# Editing a nanobody against a DUF4920 domain-containing protein

The target is a DUF4920 domain-containing protein from Ahniella: MKLLGMLAVLVLSTAGANHFGTEDPANLEAKSLASAVSSFKADDQDVQAYSGRVGKVCQAKGCWMQLIDGDVMARVKTGHKFFLPKDLTGNAVVYGKLVKIELSAEQAEHFAKESNDGAVAGAEYQILAQSVTMQ

The starting nanobody, numbered sequentially like the target: QVQLVESGGGLVQAGGSLRLSCAASGFISRIRYMAWYRQAPGKEREWVAAISVRDGSTKYADSVKGRFTISRDNAKNTVYLQMNSLKPEDTAVYYCYVDGPLDYWGQGTQVTVSA

Predicted complex (target, then binder):
């Protein structure tokens, strides 16, 4: 009878602090963000895994973050299906659809103000994310 | 310059209903998602509901599921939040959000639910 207190284990410790969003497919293999961007094809509709370092995280609600790999950045958008801690940092794998957003000068200006930096005039890469997993 | 404008907030007794609406004062191209957030005094802003423009799918925070309904008017890029069975803990400033593909936030509308 002993240590039934094991229940205490009860799962409570499954806070899931390292995974945000929906469950990933089995055997997911990530491609580095820089590699994915260098081989980007606008007509590719695939959902894939991308690796990089967490940059800035949205301070309003954690509804986006930067994923960075060298000089390459993509803005990870959660689609409001999940949210990220505002202090998230470290290496991450993002499972989602990589897209390139062409920006007008007006849109680029708006984006730069909101993010305090980051957006390069003309275009931005985004990942429409299903999940983010900390490494 | 685009601004989101919320309306429909106010004072209501517990158990009552309110309908919030949010409209853009300018043009936003290629809206992907519209959502509602709320912020109670002294608390962090929290997500309430979202609707995908592509397929109309909706999601809700557990605290409002079954009581609140998000919807939109396809022709006007207007998003609504029908709030039924309101509780005092629903008291907050409600903010409209649009992803199109940039982030747009409204100025908020106050909802106060009295016991």
């Amino acid at each position: 009878m002993k240590l039934l207190g094991m229940l205490a284990v009860l799962v409570l410790s499954t806070a899931g602090a390292n995974h945000f969003g929906t469950e990933d497919p089995a055997n997911l293999e990530a491609k580095s963000l820089a590699s994915a961007v260098s081989s980007f094809k606008a007509d590719d509709q695939d959902v894939q895994a991308y690796s990089g370092r967490v940059g800035k995280v949205c301070q309003a609600k954690g509804c986006w973050m930067q994923l960075i790999d060298g000089d390459v950045m993509a803005r990870v958008k959660t689609g409001h299906k999940f949210f990220l801690p505002k202090d998230l940092t470290g290496n991450a794998v993002v499972y989602g659809k990589l897209v390139k957003i062409e920006l007008s000068a007006e849109q680029a200006e708006h984006f730069a103000k909101e993010s305090n930096d980051g957006a390069v005039a003309g275009a931005e890469y985004q990942i429409l994310a299903q999940s983010v997993t900390m490494q | 310059q685009v601004q989101l404008v919320e309306s429909g907030g106010g004072l209501v007794q517990a158990g009552g209903s309110l309908r919030l609406s949010c409209a853009a004062s300018g043009f936003i191209s290629r809206i992907r998602y519209m959502a509602w957030y709320r912020q109670a005094p002294g608390k962090e802003r929290e997500w309430v509901a979202a609707i995908s423009v592509r397929d109309g799918s909706t999601k809700y925070a557990d605290s409002v599921k079954g009581r609140f309904t998000i919807s939109r008017d396809n022709a006007k890029n207007t998003v609504y939040l029908q709030m039924n069975s309101l509780k005092p803990e629903d008291t907050a400033v409600y903010y409209c959000y649009v992803d199109g593909p940039l982030d747009y936030w409204g100025q908020g509308t106050q909802v106060t639910v009295s016991a």

All structures and effects on binding are computed, and none has been tested experimentally.

## Design 1: Arg32Asn

Arg32Asn, in the binder's CDR1, is computed to be unfavorable. Arginine hydrogen-bonds to target Gln126, although its positive charge lies near target Lys77. Asparagine removes that charge but may be too short to reach Gln126, and no reliable binding pose emerges.

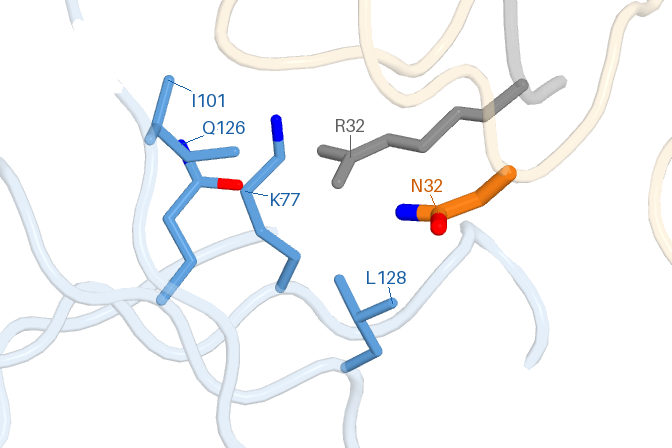
Arg32Asn near target Lys77 and Gln126, with the old side chain gray, the new one orange and target residues blue. Throughout, dashed lines are the polar contacts of just the one model drawn; a bond that most other predictions lack is treated as absent in the text.

## Design 2: Pro101Leu

In CDR3, Pro101Leu is also computed to be unfavorable. Proline rests against target Ile101, and its backbone hydrogen-bonds to target Lys77. The variant's placement is uncertain, perhaps because the rigid proline ring helps shape the loop.

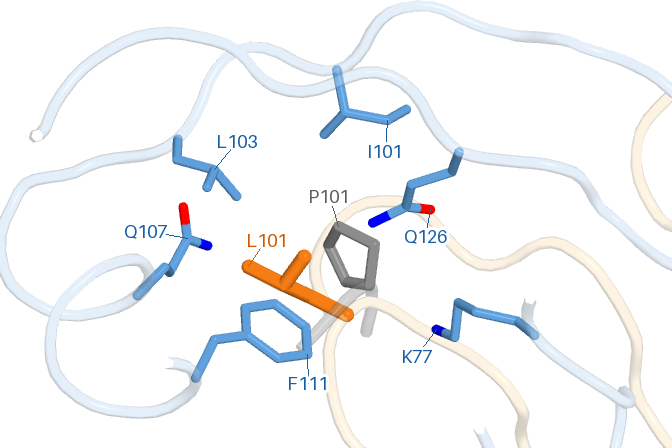
Pro101Leu with target Lys77, Ile101 and Gln126.

## Design 3: Leu102Ala

The computed effect of Leu102Ala is unfavorable. This CDR3 leucine lies against target Phe111 and the helix residue Gln107. Alanine offers much less nonpolar surface, which may explain why the model cannot settle on a pose.

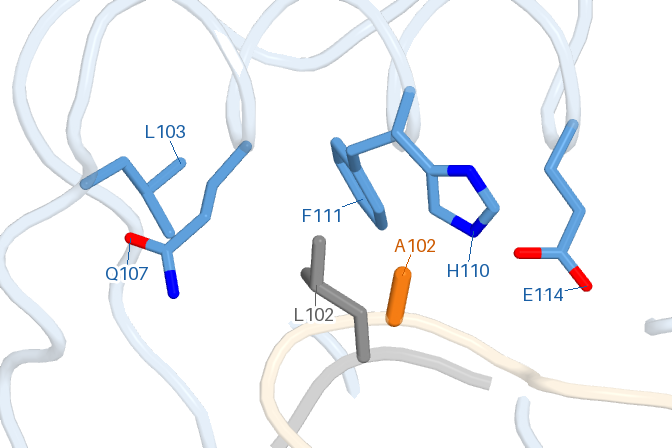
Leu102Ala, overlaid on the earlier pose, near target Gln107 and Phe111.

## Design 4: Arg32Tyr/Ser52Ala/Leu102Ile

Together, Arg32Tyr/Ser52Ala/Leu102Ile are computed to be unfavorable. They replace the binder's partners for target Gln126, Gln107 and Phe111, along with a CDR2 serine that has no stable contact. The complex is poorly defined, and no single edit can be blamed.

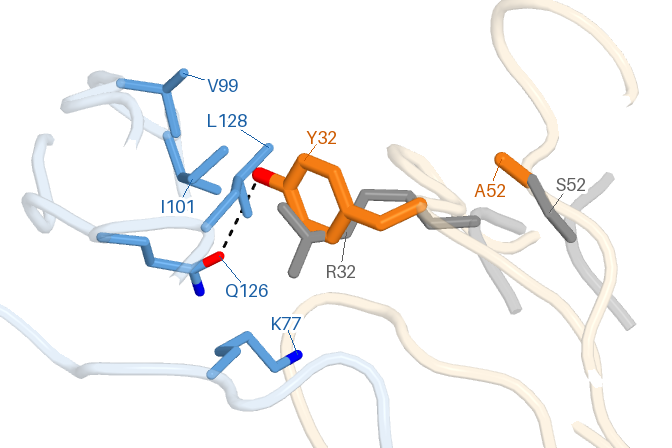
Arg32Tyr and Ser52Ala, shown with target Lys77, Gln126 and Leu128.

## Design 5: Asp103Tyr

Asp103Tyr is computed to be unfavorable. The CDR3 aspartate forms a salt bridge with target Lys77 while sitting near the negative target Glu114. Tyrosine yields no dependable pose, suggesting that the salt bridge outweighs the repulsion. The starting nanobody remains the best design so far.

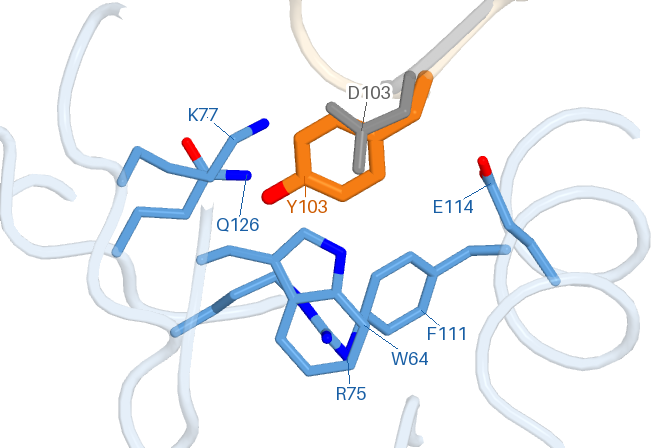
Asp103Tyr, overlaid on the earlier pose, near target Lys77 and Glu114.

## Design 6: Ser29Gln/Tyr33Ser/Leu102Ile

The combination Ser29Gln/Tyr33Ser/Leu102Ile is computed to be favorable and is carried forward. In CDR1, Tyr33 lay against target Gly79, whereas the small, polar Ser33 hydrogen-bonds to target His80. Ile102 keeps leucine's contacts, and neither residue at binder position 29 touches the target consistently.

Elsewhere, binder Arg32 meets target Leu128 and the binder's Gly100 backbone bonds to target Lys77, while binder Trp47 loses touch with His80. A smaller residue 33 may let the loops seat differently, but the edits share the credit.

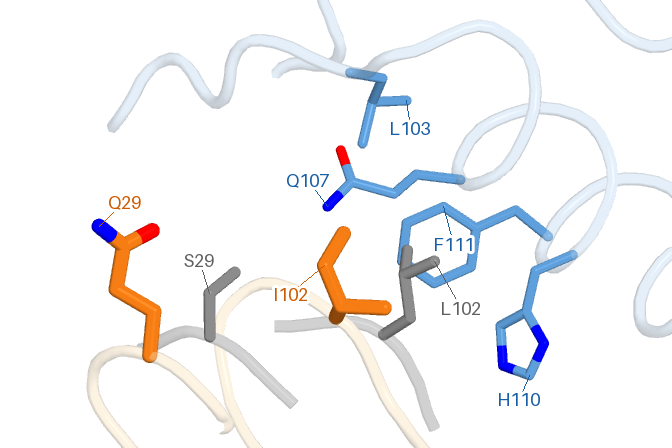
Leu102Ile and Ser29Gln, shown with target Gln107 and Phe111.

## Design 7: Arg32Tyr

On its own, Arg32Tyr is computed to be strongly favorable, giving a new best design so far. Tyrosine preserves the hydrogen bond to target Gln126 and the contact with target Leu128. It also lies against target Lys77, replacing charge repulsion with packing, a likely source of the gain. Binder Gln29 now bonds to the backbone of target Glu102, and binder Asp99 touches target His80.

Design 4 also contained Tyr32 and Ile102, so its result probably reflects Ala52 or the different residues at binder positions 29 and 33.

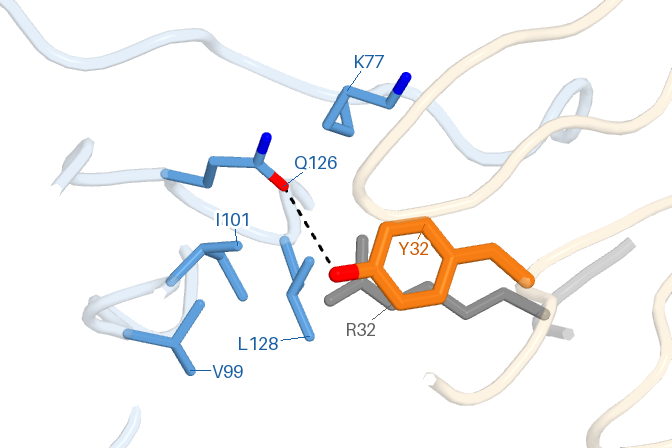
Arg32Tyr among target Lys77, Gln126 and Leu128.

## Design 8: Ser52Trp

For Ser52Trp, the computed effect is strongly unfavorable. The CDR2 serine only grazes target Lys81, while tryptophan presses against both Lys81 and Gly79. Binder Lys59 gains a bond to the Lys81 backbone, but framework Tyr37 loses contact with target Ala60. The bulky ring may shift the nanobody, though the contacts alone do not explain so large a penalty.

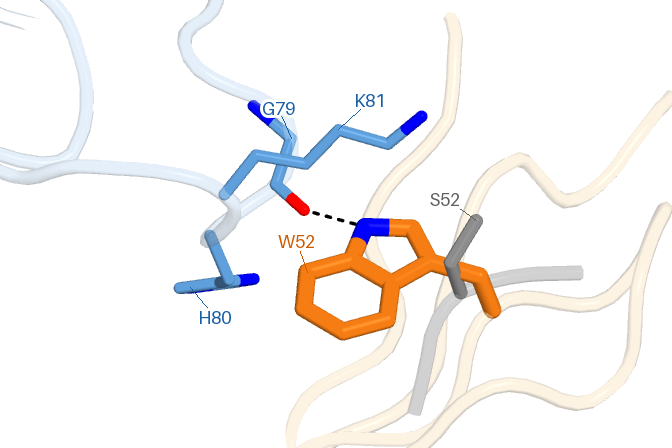
Ser52Trp beside target Gly79, His80 and Lys81.

## Design 9: Tyr32Asn/Ser33Tyr/Gly100Thr

Tyr32Asn/Ser33Tyr/Gly100Thr is computed to be highly unfavorable. It removes the ring that meets target Lys77 and Leu128, replaces the serine bonded to target His80, and adds a branched side chain where the CDR3 backbone binds Lys77. Any of these could account for the lack of a clear pose.

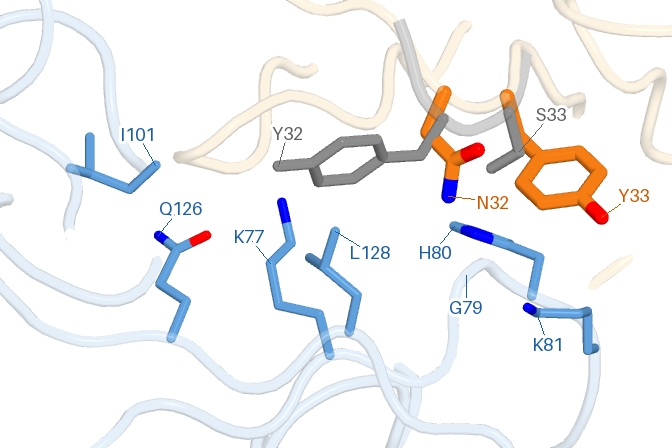
Tyr32Asn and Ser33Tyr with target Lys77, His80, Gln126 and Leu128.

## Design 10: Arg30Gly/Asp99Gln

The pair Arg30Gly/Asp99Gln is computed to be favorable, and both edits are kept. In CDR1, Arg30 only brushed target Leu128, and glycine has no lasting contact. In CDR3, Asp99 formed a salt bridge with target Lys77 and touched His80. The longer, neutral glutamine lies along Lys77 and hydrogen-bonds to the target backbone at Cys63 and Gly79. Binder Ser33 also gains packing against target Gly79 and His80.

An amide can donate hydrogen bonds where a carboxylate cannot, which plausibly helps, but removing Arg30 may contribute too.

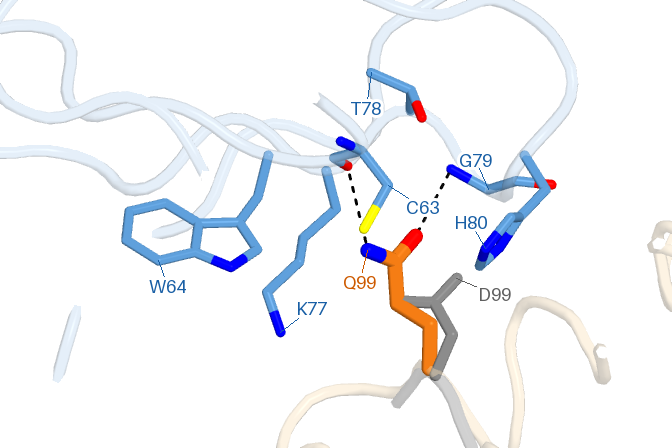
Asp99Gln with target Cys63, Lys77, Gly79 and His80.

## Design 11: Gln99Asp/Gly100Ser/Ile102Leu

Gln99Asp/Gly100Ser/Ile102Leu is computed to be markedly unfavorable. Asp99 regains its salt bridge to target Lys77 and its His80 contact, but gives up glutamine's bonds to the target backbone. Ser100 retains the backbone bond to Lys77. Leu102 packs against target Gln107, His110 and Phe111, where isoleucine had only skimmed Gln107, while binder Ser33 loses its packing against His80. The added contacts apparently fail to offset the losses, although the three edits cannot be separated.

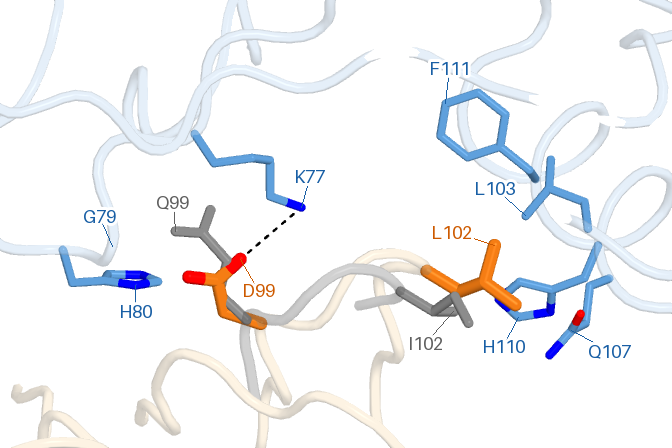
Gln99Asp and Ile102Leu with target Lys77, His80, Gln107 and Phe111.

## Design 12: Asp55Gln

The single edit Asp55Gln is computed to be strongly unfavorable. In the best design so far, this CDR2 aspartate forms a salt bridge with target Lys81. Neutral glutamine leaves the pose unresolved, suggesting that the negative charge matters here.

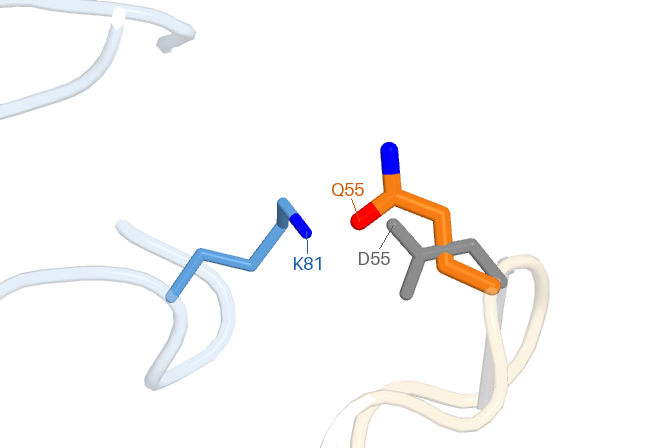
Asp55Gln, overlaid on the earlier pose, beside target Lys81.

## Design 13: Ser33Tyr/Gln99Met/Gly100Asp

Combined, Ser33Tyr/Gln99Met/Gly100Asp are computed to be very unfavorable, and the model cannot place the binder reliably. Tyrosine may crowd target Gly79 and His80, while methionine cannot reproduce glutamine's bonds to the target backbone. Aspartate could attract target Lys77, but it restricts the loop where glycine's backbone binds that lysine.

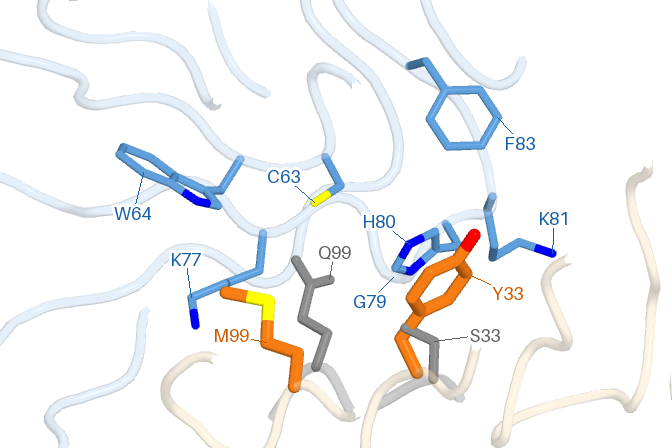
Gln99Met and Ser33Tyr, overlaid on the earlier pose, near target Cys63, Lys77, Gly79 and His80.

## Design 14: Ser33Ile/Lys59Glu

A large unfavorable effect is computed for Ser33Ile/Lys59Glu. Isoleucine lacks the hydroxyl that bonds to target His80. In CDR2, Lys59 packs against target Lys81, so glutamate might seem a better charge match. Yet no convincing pose results, and Glu59 cannot be judged apart from Ile33.

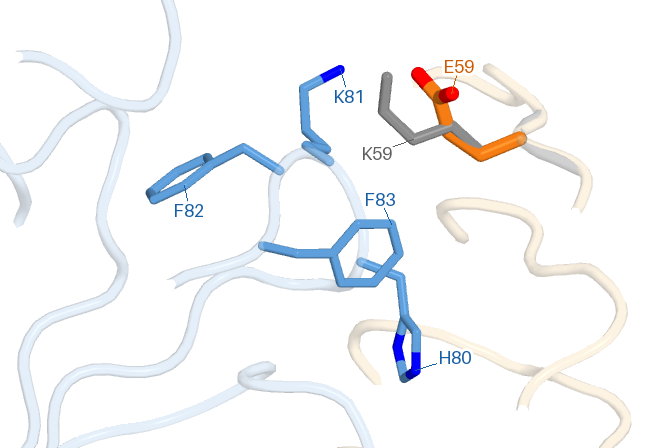
Lys59Glu, overlaid on the earlier pose, near target His80, Lys81 and Phe83.

## Design 15: Tyr32Trp/Ser52Ile/Pro101Met

Tyr32Trp/Ser52Ile/Pro101Met is computed to be strongly unfavorable. Trp32 extends its packing to target Thr78, Gly79 and Lys81 but loses the bond to Gln126. Ile52 adds target His80 to serine's Lys81 contact. Met101 bonds to target Lys77 through its backbone, giving up proline's packing on target Ile101 and backbone bond to Gln126.

Although binder Ser33 gains a bond to the Gly79 backbone, binder Asp55 and Ser57 lose their salt bridge and hydrogen bond to Lys81. Extra bulk seems to displace valuable polar contacts.

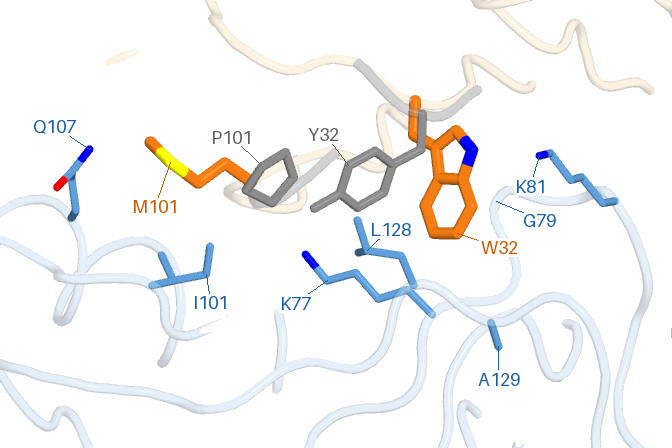
Tyr32Trp and Pro101Met with target Lys77, Gly79, Lys81, Ile101 and Leu128.

## Design 16: Tyr32Gln/Ser33Gln

The computed outcome of Tyr32Gln/Ser33Gln is very unfavorable, with no well-defined complex. Both glutamines can form hydrogen bonds, but Gln32 lacks a ring to lay against target Lys77 and Leu128, and Gln33 may be too long beside target His80.

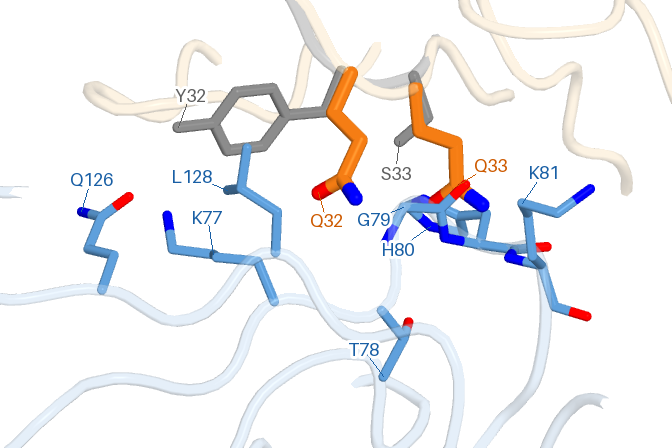
Tyr32Gln and Ser33Gln, overlaid on the earlier pose, near target Lys77, His80, Gln126 and Leu128.

## What this target wants from a binder

Design 10 is the best overall, carrying Ser29Gln/Arg30Gly/Arg32Tyr/Tyr33Ser/Asp99Gln/Leu102Ile. It is computed to be far more favorable than the start, with a confidently modeled interface.

Its sequence: QVQLVESGGGLVQAGGSLRLSCAASGFIQGIYSMAWYRQAPGKEREWVAAISVRDGSTKYADSVKGRFTISRDNAKNTVYLQMNSLKPEDTAVYYCYVQGPIDYWGQGTQVTVSA

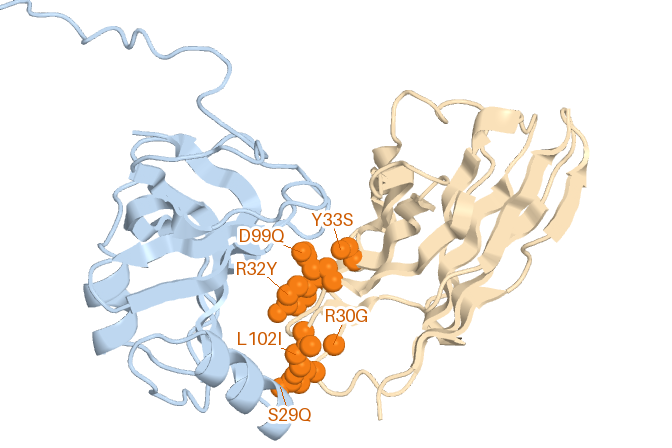
The final complex, with the target pale blue, the binder pale orange and side chains that differ from the start as orange spheres.

Around target Lys77, the predictions favor a binder with tyrosine at 32 for packing and a hydrogen bond to target Gln126, the Gly100 backbone as a hydrogen-bond partner, and a negative charge at 103. Binder Pro101 fits against target Ile101, and a sizable nonpolar residue at 102 is preferred to alanine, at least in the starting design.

Along the target loop from Gly79 to Lys81, they favor a small hydroxyl at binder position 33 and an amide at 99, though neither was tested alone. Target Lys81 is best met by a negative charge at 55, with small Ser52 and Ser57 alongside. Binder Tyr37, Trp47, Tyr97 and Trp105, never edited, supply aromatic contacts to target Ala60, Lys61, Cys63, His80 and Phe83.

The predictions argue against bulk at binder position 52, replacing Pro101, and removing the charge of Asp55 or Asp103. They also discourage adding packing at the expense of established hydrogen bonds and salt bridges.